Side-chain changes in a minibinder designed against a GIY-YIG nuclease family protein

The target was a GIY-YIG nuclease family protein, with the sequence: MAFYLVRARPRRELVAELSHRLEQGEFHQLRPFGHALTHSLQEARWDSAAREAVWEEEDYCTPPLAQERAAVLDRYFENLRVERVREGEGWQQIASLPSLWEPATNPDGEGARP

The starting design was an 80-residue minibinder: NKLYEISQDNLDFLLMIYDQVVAGRLTPSRRMLKRNLNSPEYEVSDLQARLIHNAFHYAKEKGLGKEEFKKVAIAIFRSQ

The predicted pose of the binder on its target:
């Protein structure tokens, strides 16, 4: 397995659908990557300057993220790119960024999701 | 205690992973295998995770057939 720092632009009109499917646990059944993908997306960060979602992904596929892209990510994201990292290094790089899902932890932004 | 048999769902999963491993599209880890085989009703032991991970490695490297792999997987999860 390998670890990647993933960056991708969310498709704005589909963010709410993705959030709902994630909350429903729909991706857990996507074996073998579903649990890892669920964790990564739940903890994903938002880089407002780049307008990108960013997360660390534990991956088993060749090429990187091939199964995750085909099953989920290509529907919800554009311009997906990866950088190989050591476990935890991606999370450290983005630790200061806010959660992708919690602009709602910003009182002014709660409920303003697309 | 009684021997436990692998669920059909978990066996189907292992056979799906087998196809991808021998095709070179997937490289499982022990952590991935435990995480995907565990359920509220059954916890995969460290020994079982090691043995099934080794079975995938053997299948990739030495050409173990799918029916032979299936029998190995059943045996690994029958013995506790």
């Amino acid at each position: 397995m390998a670890f990647y720092l993933v960056r991708a632009r969310p498709r704005r009109e589909l963010v709410a659908e993705l959030s709902h499917r994630l909350e429903q646990g729909e991706f857990h059944q996507l074996r073998p990557f579903g649990h890892a993908l669920t964790h990564s997306l739940q903890e994903a960060r938002w880089d407002s300057a780049a307008r990108e979602a960013v997360w660390e992904e534990e991956d088993y596929c060749t090429p990187p993220l091939a199964q995750e892209r085909a099953a989920v990510l290509d529907r919800y994201f554009e311009n997906l790119r990866v950088e190989r990292v050591r476990e935890g290094e991606g999370w450290q790089q983005i630790a200061s960024l806010p959660s992708l899902w919690e602009p709602a932890t910003n009182p002014d932004g709660e409920g303003a999701r697309p | 205690n009684k021997l436990y048999e692998i669920s059909q769902d978990n066996l189907d999963f292992l056979l799906m992973i087998y196809d991808q491993v021998v095709a070179g599209r997937l490289t499982p880890s022990r952590r991935m295998l435990k995480r995907n085989l565990n359920s509220p009703e059954y916890e995969v032991s460290d020994l079982q995770a090691r043995l099934i991970h080794n079975a995938f490695h053997y299948a990739k490297e030495k050409g173990l057939g799918k029916e032979e792999f299936k029998k190995v997987a059943i045996a690994i999860f029958r013995s506790q």

Every structure and binding outcome described here was computed, and none was measured.

The first candidate introduced R31K+M32L into the second helix of the starting design, which served as the initial parent sequence. Binder R31 had formed salt bridges with target E58 and E87, and binder M32 had rested against target P32 and Y60. The candidate was less likely to bind, by the model, and was discarded. It could not be placed reliably on the target, so its contacts were unknown. Both changes preserved the general chemistry, suggesting that reach or shape mattered at one or both sites.

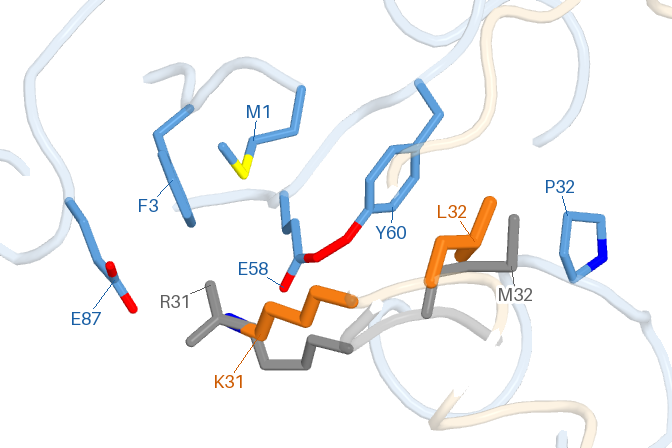
R31K+M32L is shown with target M1, F3, P32, E58, Y60 and E87, with old side chains in gray, new ones in orange and target residues in blue. Dashes in these pictures mark polar contacts in a single prediction; the text follows the consensus of the predictions, so the two can differ.

Candidate 2, E43G+S79Q, altered two binder loop residues that had made no lasting contact with the target. The pair was predicted to be beneficial and became part of the parent sequence. Neither G43 nor Q79 engaged the target, so contacts did not explain the gain. An indirect effect through the binder's conformation or overall charge was possible.

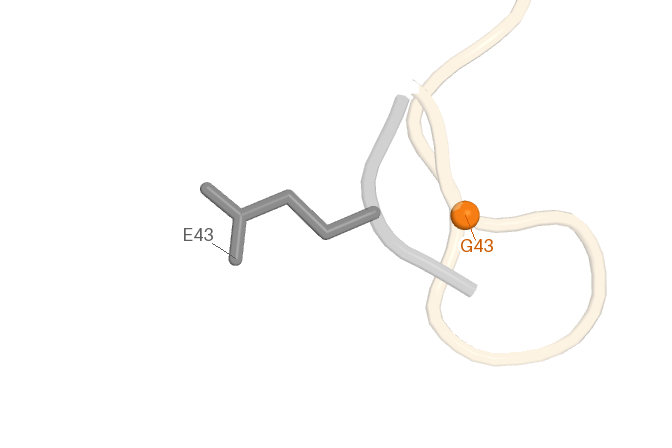
E43G is shown alone, with no target residue near enough to be drawn.

Candidate 3 carried D9Y+S29T. In the binder's first helix, D9 had formed a salt bridge with target R31, while S29, in the loop before the second helix, had lain against target M1. Predicted affinity decreased, and the changes were dropped. Binder Y9 leaned on target R31 and hydrogen-bonded to it through the backbone, binder M16 also settled against that arginine, and T29 touched target M1 and Y60. The added packing may not have made up for exchanging a small charged group for a bulky ring, although T29 could also have been responsible.

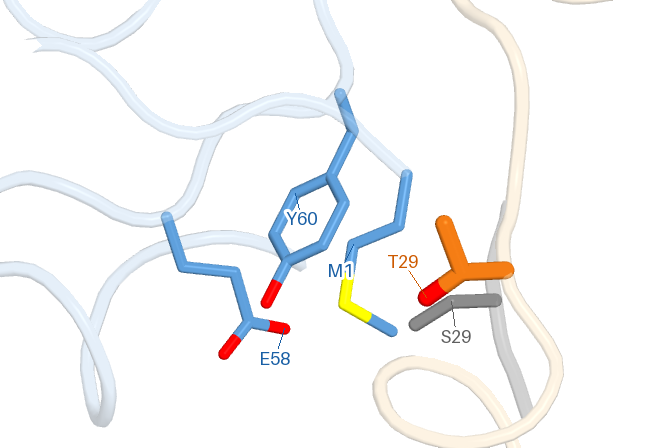
S29T is shown beside target M1, E58 and Y60.

In candidate 4, D9E+M16P replaced the binder aspartate paired with target R31 and a methionine that had only grazed the same residue. The calculation disfavored this combination. Binder E9 kept the negative charge but scarcely reached target R31, P16 made no stable contact, and S29 gained a hydrogen bond to target E58. The longer acid seemed poorly placed for the salt bridge, and proline, which lacks a backbone amide hydrogen, may have disturbed the first helix.

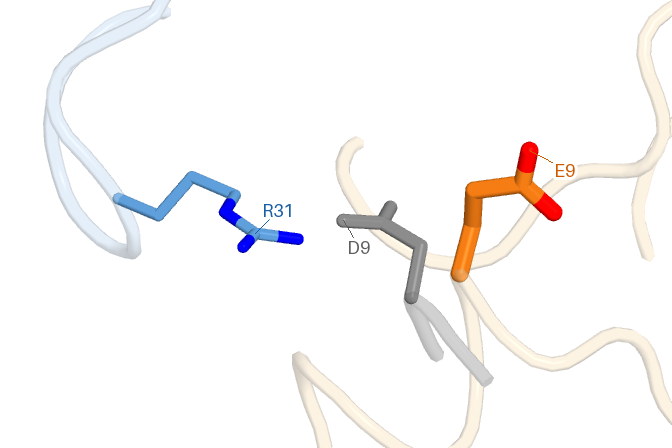
D9E is shown with target R31.

Candidate 5 combined L26M+N36H. Binder loop residue L26 had sat against target P32 and Y60, and N36, in the second helix, had touched target P32 and hydrogen-bonded to its backbone. These changes were predicted to destabilize the complex severely, and no dependable binding mode emerged. A histidine ring may have been unable to reproduce the hydrogen bond of the compact amide, or the flexible methionine may have filled the leucine's place poorly.

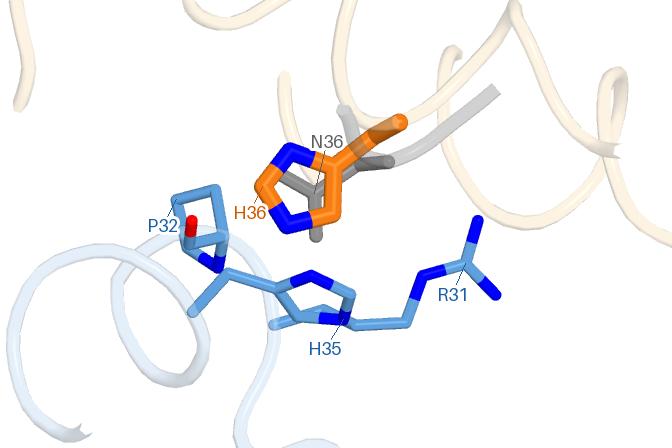
N36H is shown among target R31, P32 and H35.

With S29T+R31M, candidate 6 changed the binder serine next to target M1 and the binder arginine that bridged to target E58 and E87. The result was predicted to be deleterious. T29 again touched target M1 and Y60, while binder M31 lay against target E58 without any salt bridge. Methionine is long but uncharged, so lost charge pairing was a plausible cause, though S29T had now appeared in two disfavored candidates.

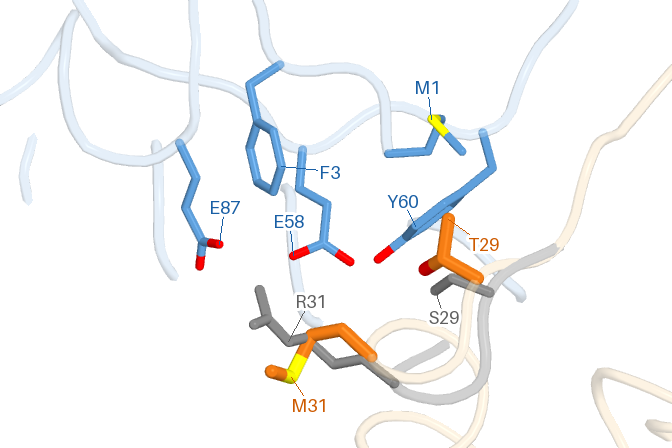
S29T+R31M is shown with target M1, F3, E58, Y60 and E87.

Candidate 7, I17F+M32F, placed aromatic rings at two hydrophobic binder positions. I17, in the first helix, had contacted target P32, and M32 had contacted both P32 and Y60. Predicted affinity fell sharply, and the model found no convincing arrangement of the two chains. The space around the target proline may have been too tight for one or both rigid rings.

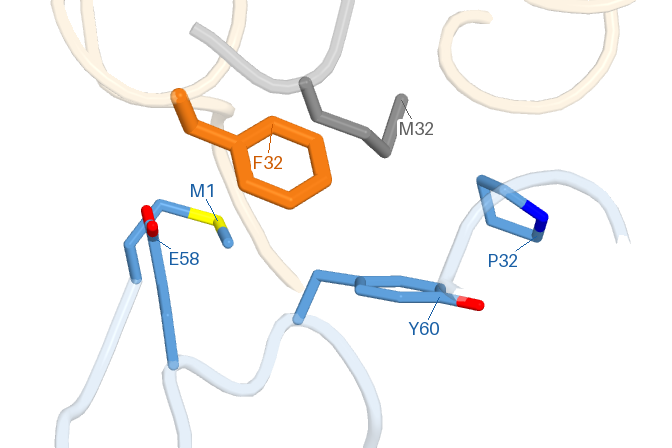
M32F is shown near target M1, P32, E58 and Y60.

Candidate 8 exchanged isomers through I17L+L26I. Both original binder residues had rested on target P32, and L26 had also reached target Y60. This candidate was more likely to bind, by the model, and replaced the parent sequence. L17 only brushed target P32, whereas I26 packed against target P32 and Q67, and binder D9 gained a backbone hydrogen bond to target R31. Because size and hydrophobicity were conserved, the altered branching probably improved the fit, but neither change could be credited alone.

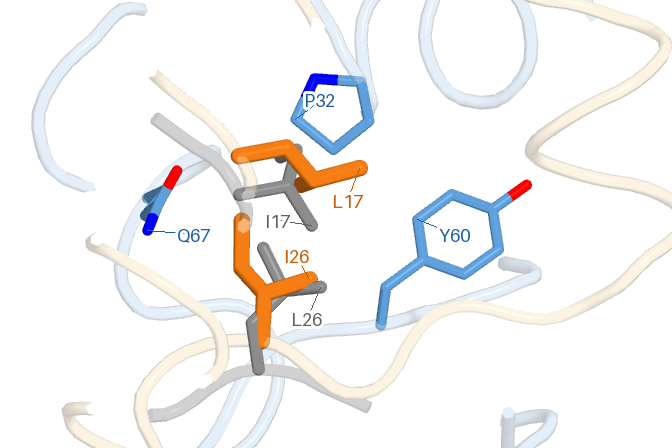
I17L+L26I is shown with target P32, Y60 and Q67.

Candidate 9 carried F13W+I26L. Binder F13, in the first helix, had covered target R31 and P32, and I26 had touched target P32 and Q67. The pair was disfavored by the calculation. W13 contacted the same residues as the phenylalanine, L26 returned to target P32 and Y60, and binder N10 picked up a hydrogen bond to target R31. The loss was consistent with a preference for isoleucine at binder position 26, but the larger indole might equally have fitted less well.

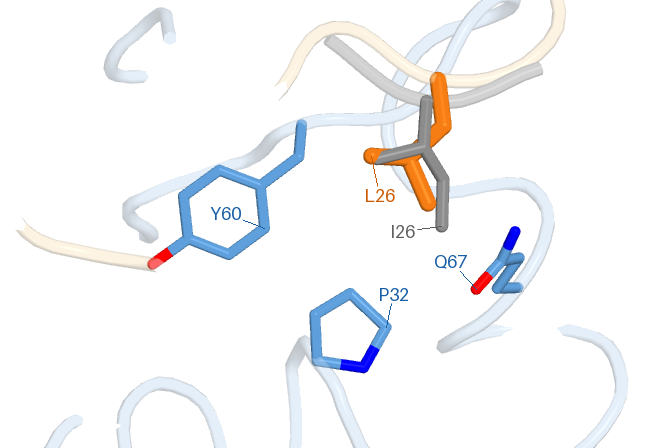
I26L is shown beside target P32, Y60 and Q67.

In candidate 10, F13G+R31E removed the binder ring lying on target R31 and P32 and reversed the charge that had faced target E58 and E87. The changes were predicted to be strongly deleterious, and the binder's position became uncertain. Glycine offered no side chain for packing and tends to weaken helices, while a glutamate would be expected to repel the target's acids. Either effect might have sufficed.

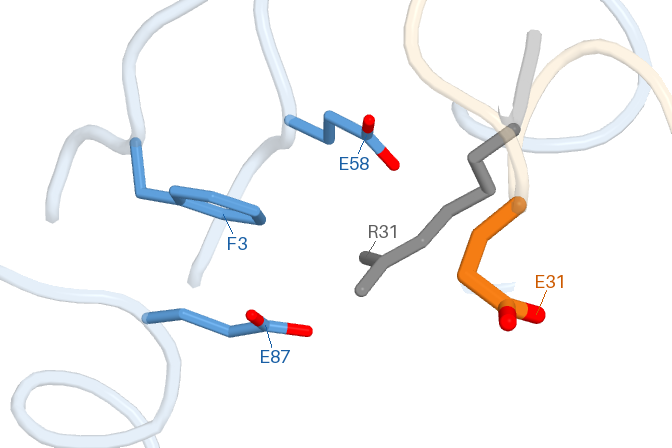
R31E is shown with target F3, E58 and E87.

Candidate 11 introduced two histidines, Q20H+R31H. Binder Q20, in the first helix, had hydrogen-bonded to target Q67, and binder R31 had paired with target E58 and E87. By the model, binding became much less likely. H20 preserved the bond to target Q67, but H31 lost the salt bridges and lay against target M1. Elsewhere, binder N10 hydrogen-bonded to target R31 and binder R35 touched target A36. The likelier cause was H31, since histidine is shorter than arginine and mostly uncharged at neutral pH.

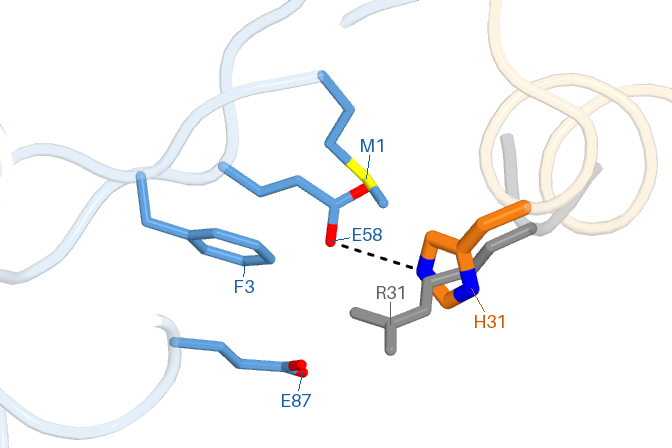
R31H is shown among target M1, F3, E58 and E87.

Candidate 12, I26V+R31K, shortened both the binder residue packed on target P32 and Q67 and the one bridging to target E58 and E87. A large decrease in affinity was predicted. K31 retained the salt bridges and packed against target E58, while V26 left target P32 and made only glancing contact with Y60, C61 and Q67. Keeping the charge pairs was therefore not enough. Valine may have been too small, and lysine may have been an imperfect substitute for arginine's broad guanidinium group.

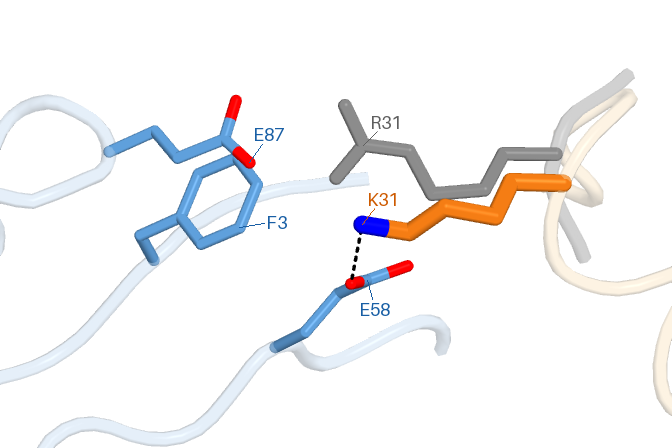
R31K is shown facing target F3, E58 and E87.

Candidate 13 combined R31Q+M32F at the neighboring binder positions that had engaged target E58 and E87, and target P32 and Y60, respectively. The calculation strongly disfavored it and gave no trustworthy placement. Glutamine cannot form a salt bridge, and phenylalanine may again have crowded the target proline. Both candidates containing M32F had behaved this way, although each carried another change.

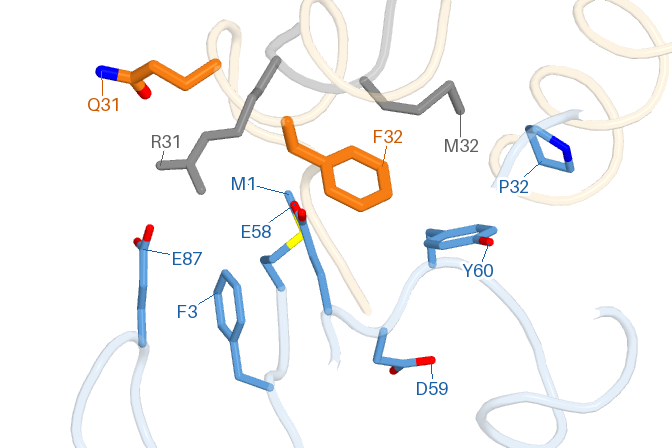
R31Q+M32F is shown with target M1, F3, P32, E58, D59, Y60 and E87.

In candidate 14, Q20L+N36L replaced two binder amides with leucine. Q20 had hydrogen-bonded to target Q67, while N36 had lain against target R31 and P32, bonding to the former through its own backbone and to the backbone of the latter. Marked destabilization of the complex was predicted, with no well-defined binding mode. Leucine has no side-chain donor or acceptor, so the result suggested that at least one of these positions needed a polar group.

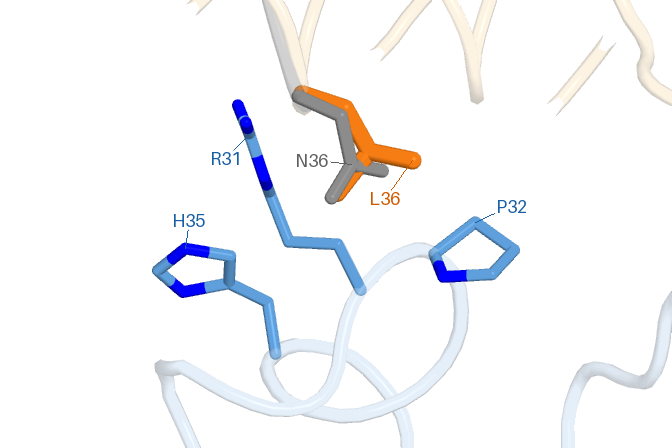
N36L is shown near target R31, P32 and H35, with the variant overlaid on the earlier design's pose.

Candidate 15 made two changes in the binder loop, R25L+S29E. R25 had shared a main-chain hydrogen bond with target T62, and S29 had touched target M1. The pair was predicted to be neutral, and the parent sequence was retained. L25 kept the bond to target T62, as might be expected of an interaction that uses no side-chain atoms. E29 stayed against target M1 and added a hydrogen bond to its backbone. Both sites seemed tolerant of these changes, unless opposing effects had cancelled.

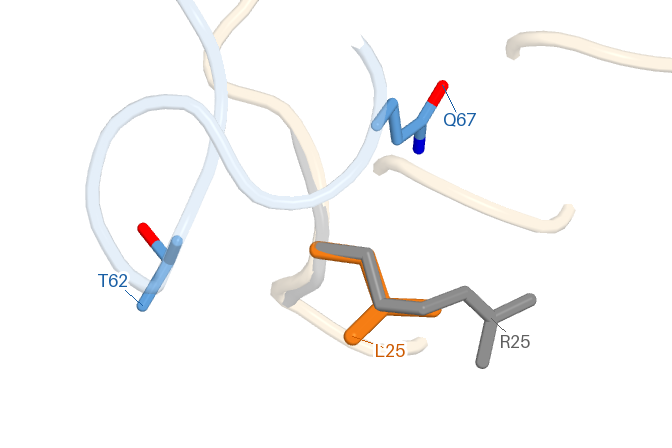
R25L is shown beside target T62 and Q67.

Candidate 16, L17D+S29D, put aspartate in place of the binder leucine that brushed target P32 and the serine adjoining target M1. It was far less likely to bind, by the model, and could not be positioned with any certainty. Since an acid had been tolerated at binder position 29, suspicion fell mainly on D17, which put a charge at a hydrophobic site and may have disturbed the binder's own packing. The shorter reach of D29 relative to glutamate could also have contributed.

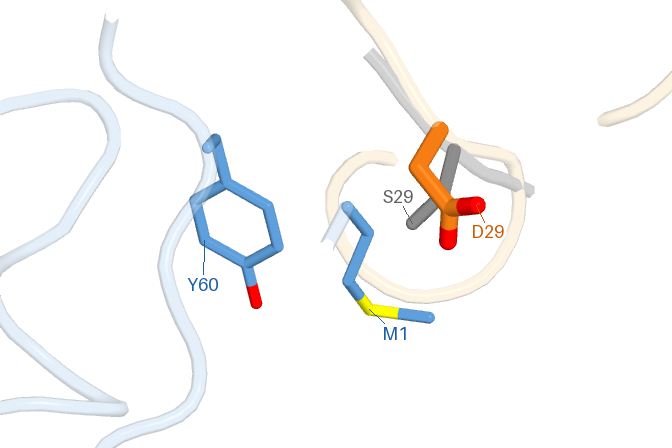
S29D is shown with target M1 and Y60.

Candidate 17 carried D9H+G24A. Binder D9 had held target R31 by a salt bridge and a backbone hydrogen bond, and loop residue G24 had made only faint contact with target T62. Predicted affinity declined. H9 packed against target R31 and hydrogen-bonded to it without a salt bridge, and A24 remained marginal to target T62. As with tyrosine and glutamate, a larger residue at binder position 9 may have fitted poorly, or the loop may have needed glycine's conformational freedom.

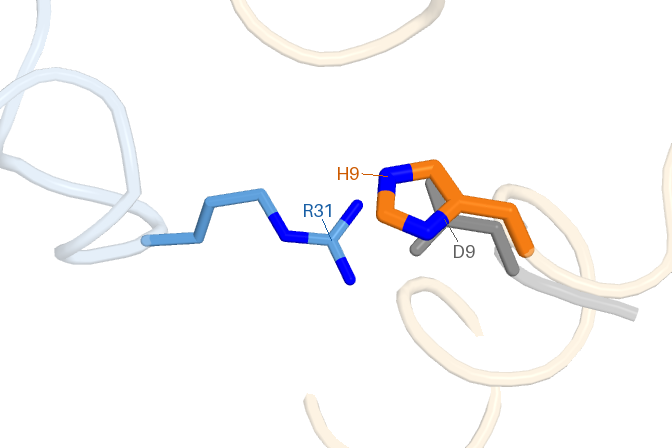
D9H is shown next to target R31.

Candidate 18, D9S+M16R, changed that same binder aspartate, with its salt bridge and backbone bond to target R31, along with a methionine that by then had no persistent target contact. The changes were predicted to stabilize the complex and were adopted. Binder S9 hydrogen-bonded to target R31 through both backbone and side chain, and binder N10 also bonded to it. Binder R16 brought a like charge close to that target arginine, which did not explain an improvement. Taken with the other variants at position 9, the result suggested that a small polar side chain mattered more there than a negative charge, although the two changes were not tested apart.

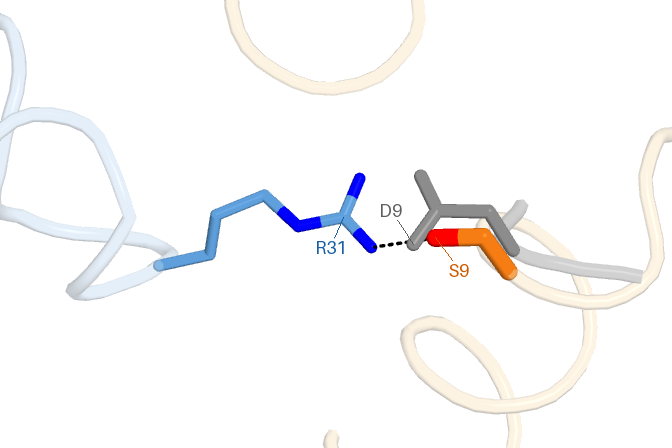
D9S is shown with target R31.

The best design overall was candidate 18, which had accumulated D9S+M16R+I17L+L26I+E43G+S79Q. It was much more likely to bind than the starting design, by the model, and its interface was predicted with confidence.

Its sequence was: NKLYEISQSNLDFLLRLYDQVVAGRITPSRRMLKRNLNSPEYGVSDLQARLIHNAFHYAKEKGLGKEEFKKVAIAIFRQQ

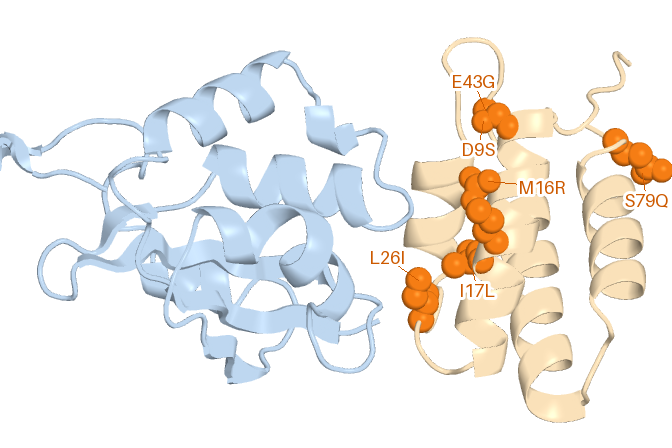
The whole final complex is shown with the target in pale blue, the binder in pale orange and the side chains that differ from the start as orange spheres.

Because every candidate carried two changes, preferences at single positions remained inferences. The predictions favored arginine at binder position 31, facing target E58 and E87, and every candidate that replaced it fared worse, even with lysine. Binder R35, which was never varied, also paired with target E58 and packed on H35. Around target P32, the calculations favored closely fitted hydrophobic residues, namely binder F13, I26 and M32, with L17 at the margin and M32 extending to target Y60. Polar partners completed the modelled interface: a small residue at binder position 9 together with N10 for target R31, N36 for the backbone of target P32, and Q20 for target Q67. The main chain of binder residues 25 and 27 bonded to that of target T62 and Y60, respectively, and positions 25 and 29 appeared to allow some side-chain variation.

The predictions weighed against candidates that put larger residues at binder position 9, proline at 16, tryptophan or glycine at 13, phenylalanine at 17 or 32, aspartate at 17, methionine or valine at 26, or threonine or aspartate at 29. Those replacing the amides at binder positions 20 and 36 were also disfavored. At the interface, the model generally preferred modest adjustments of shape that left the charge pairing with target E58 and E87 and the packing around target P32 intact.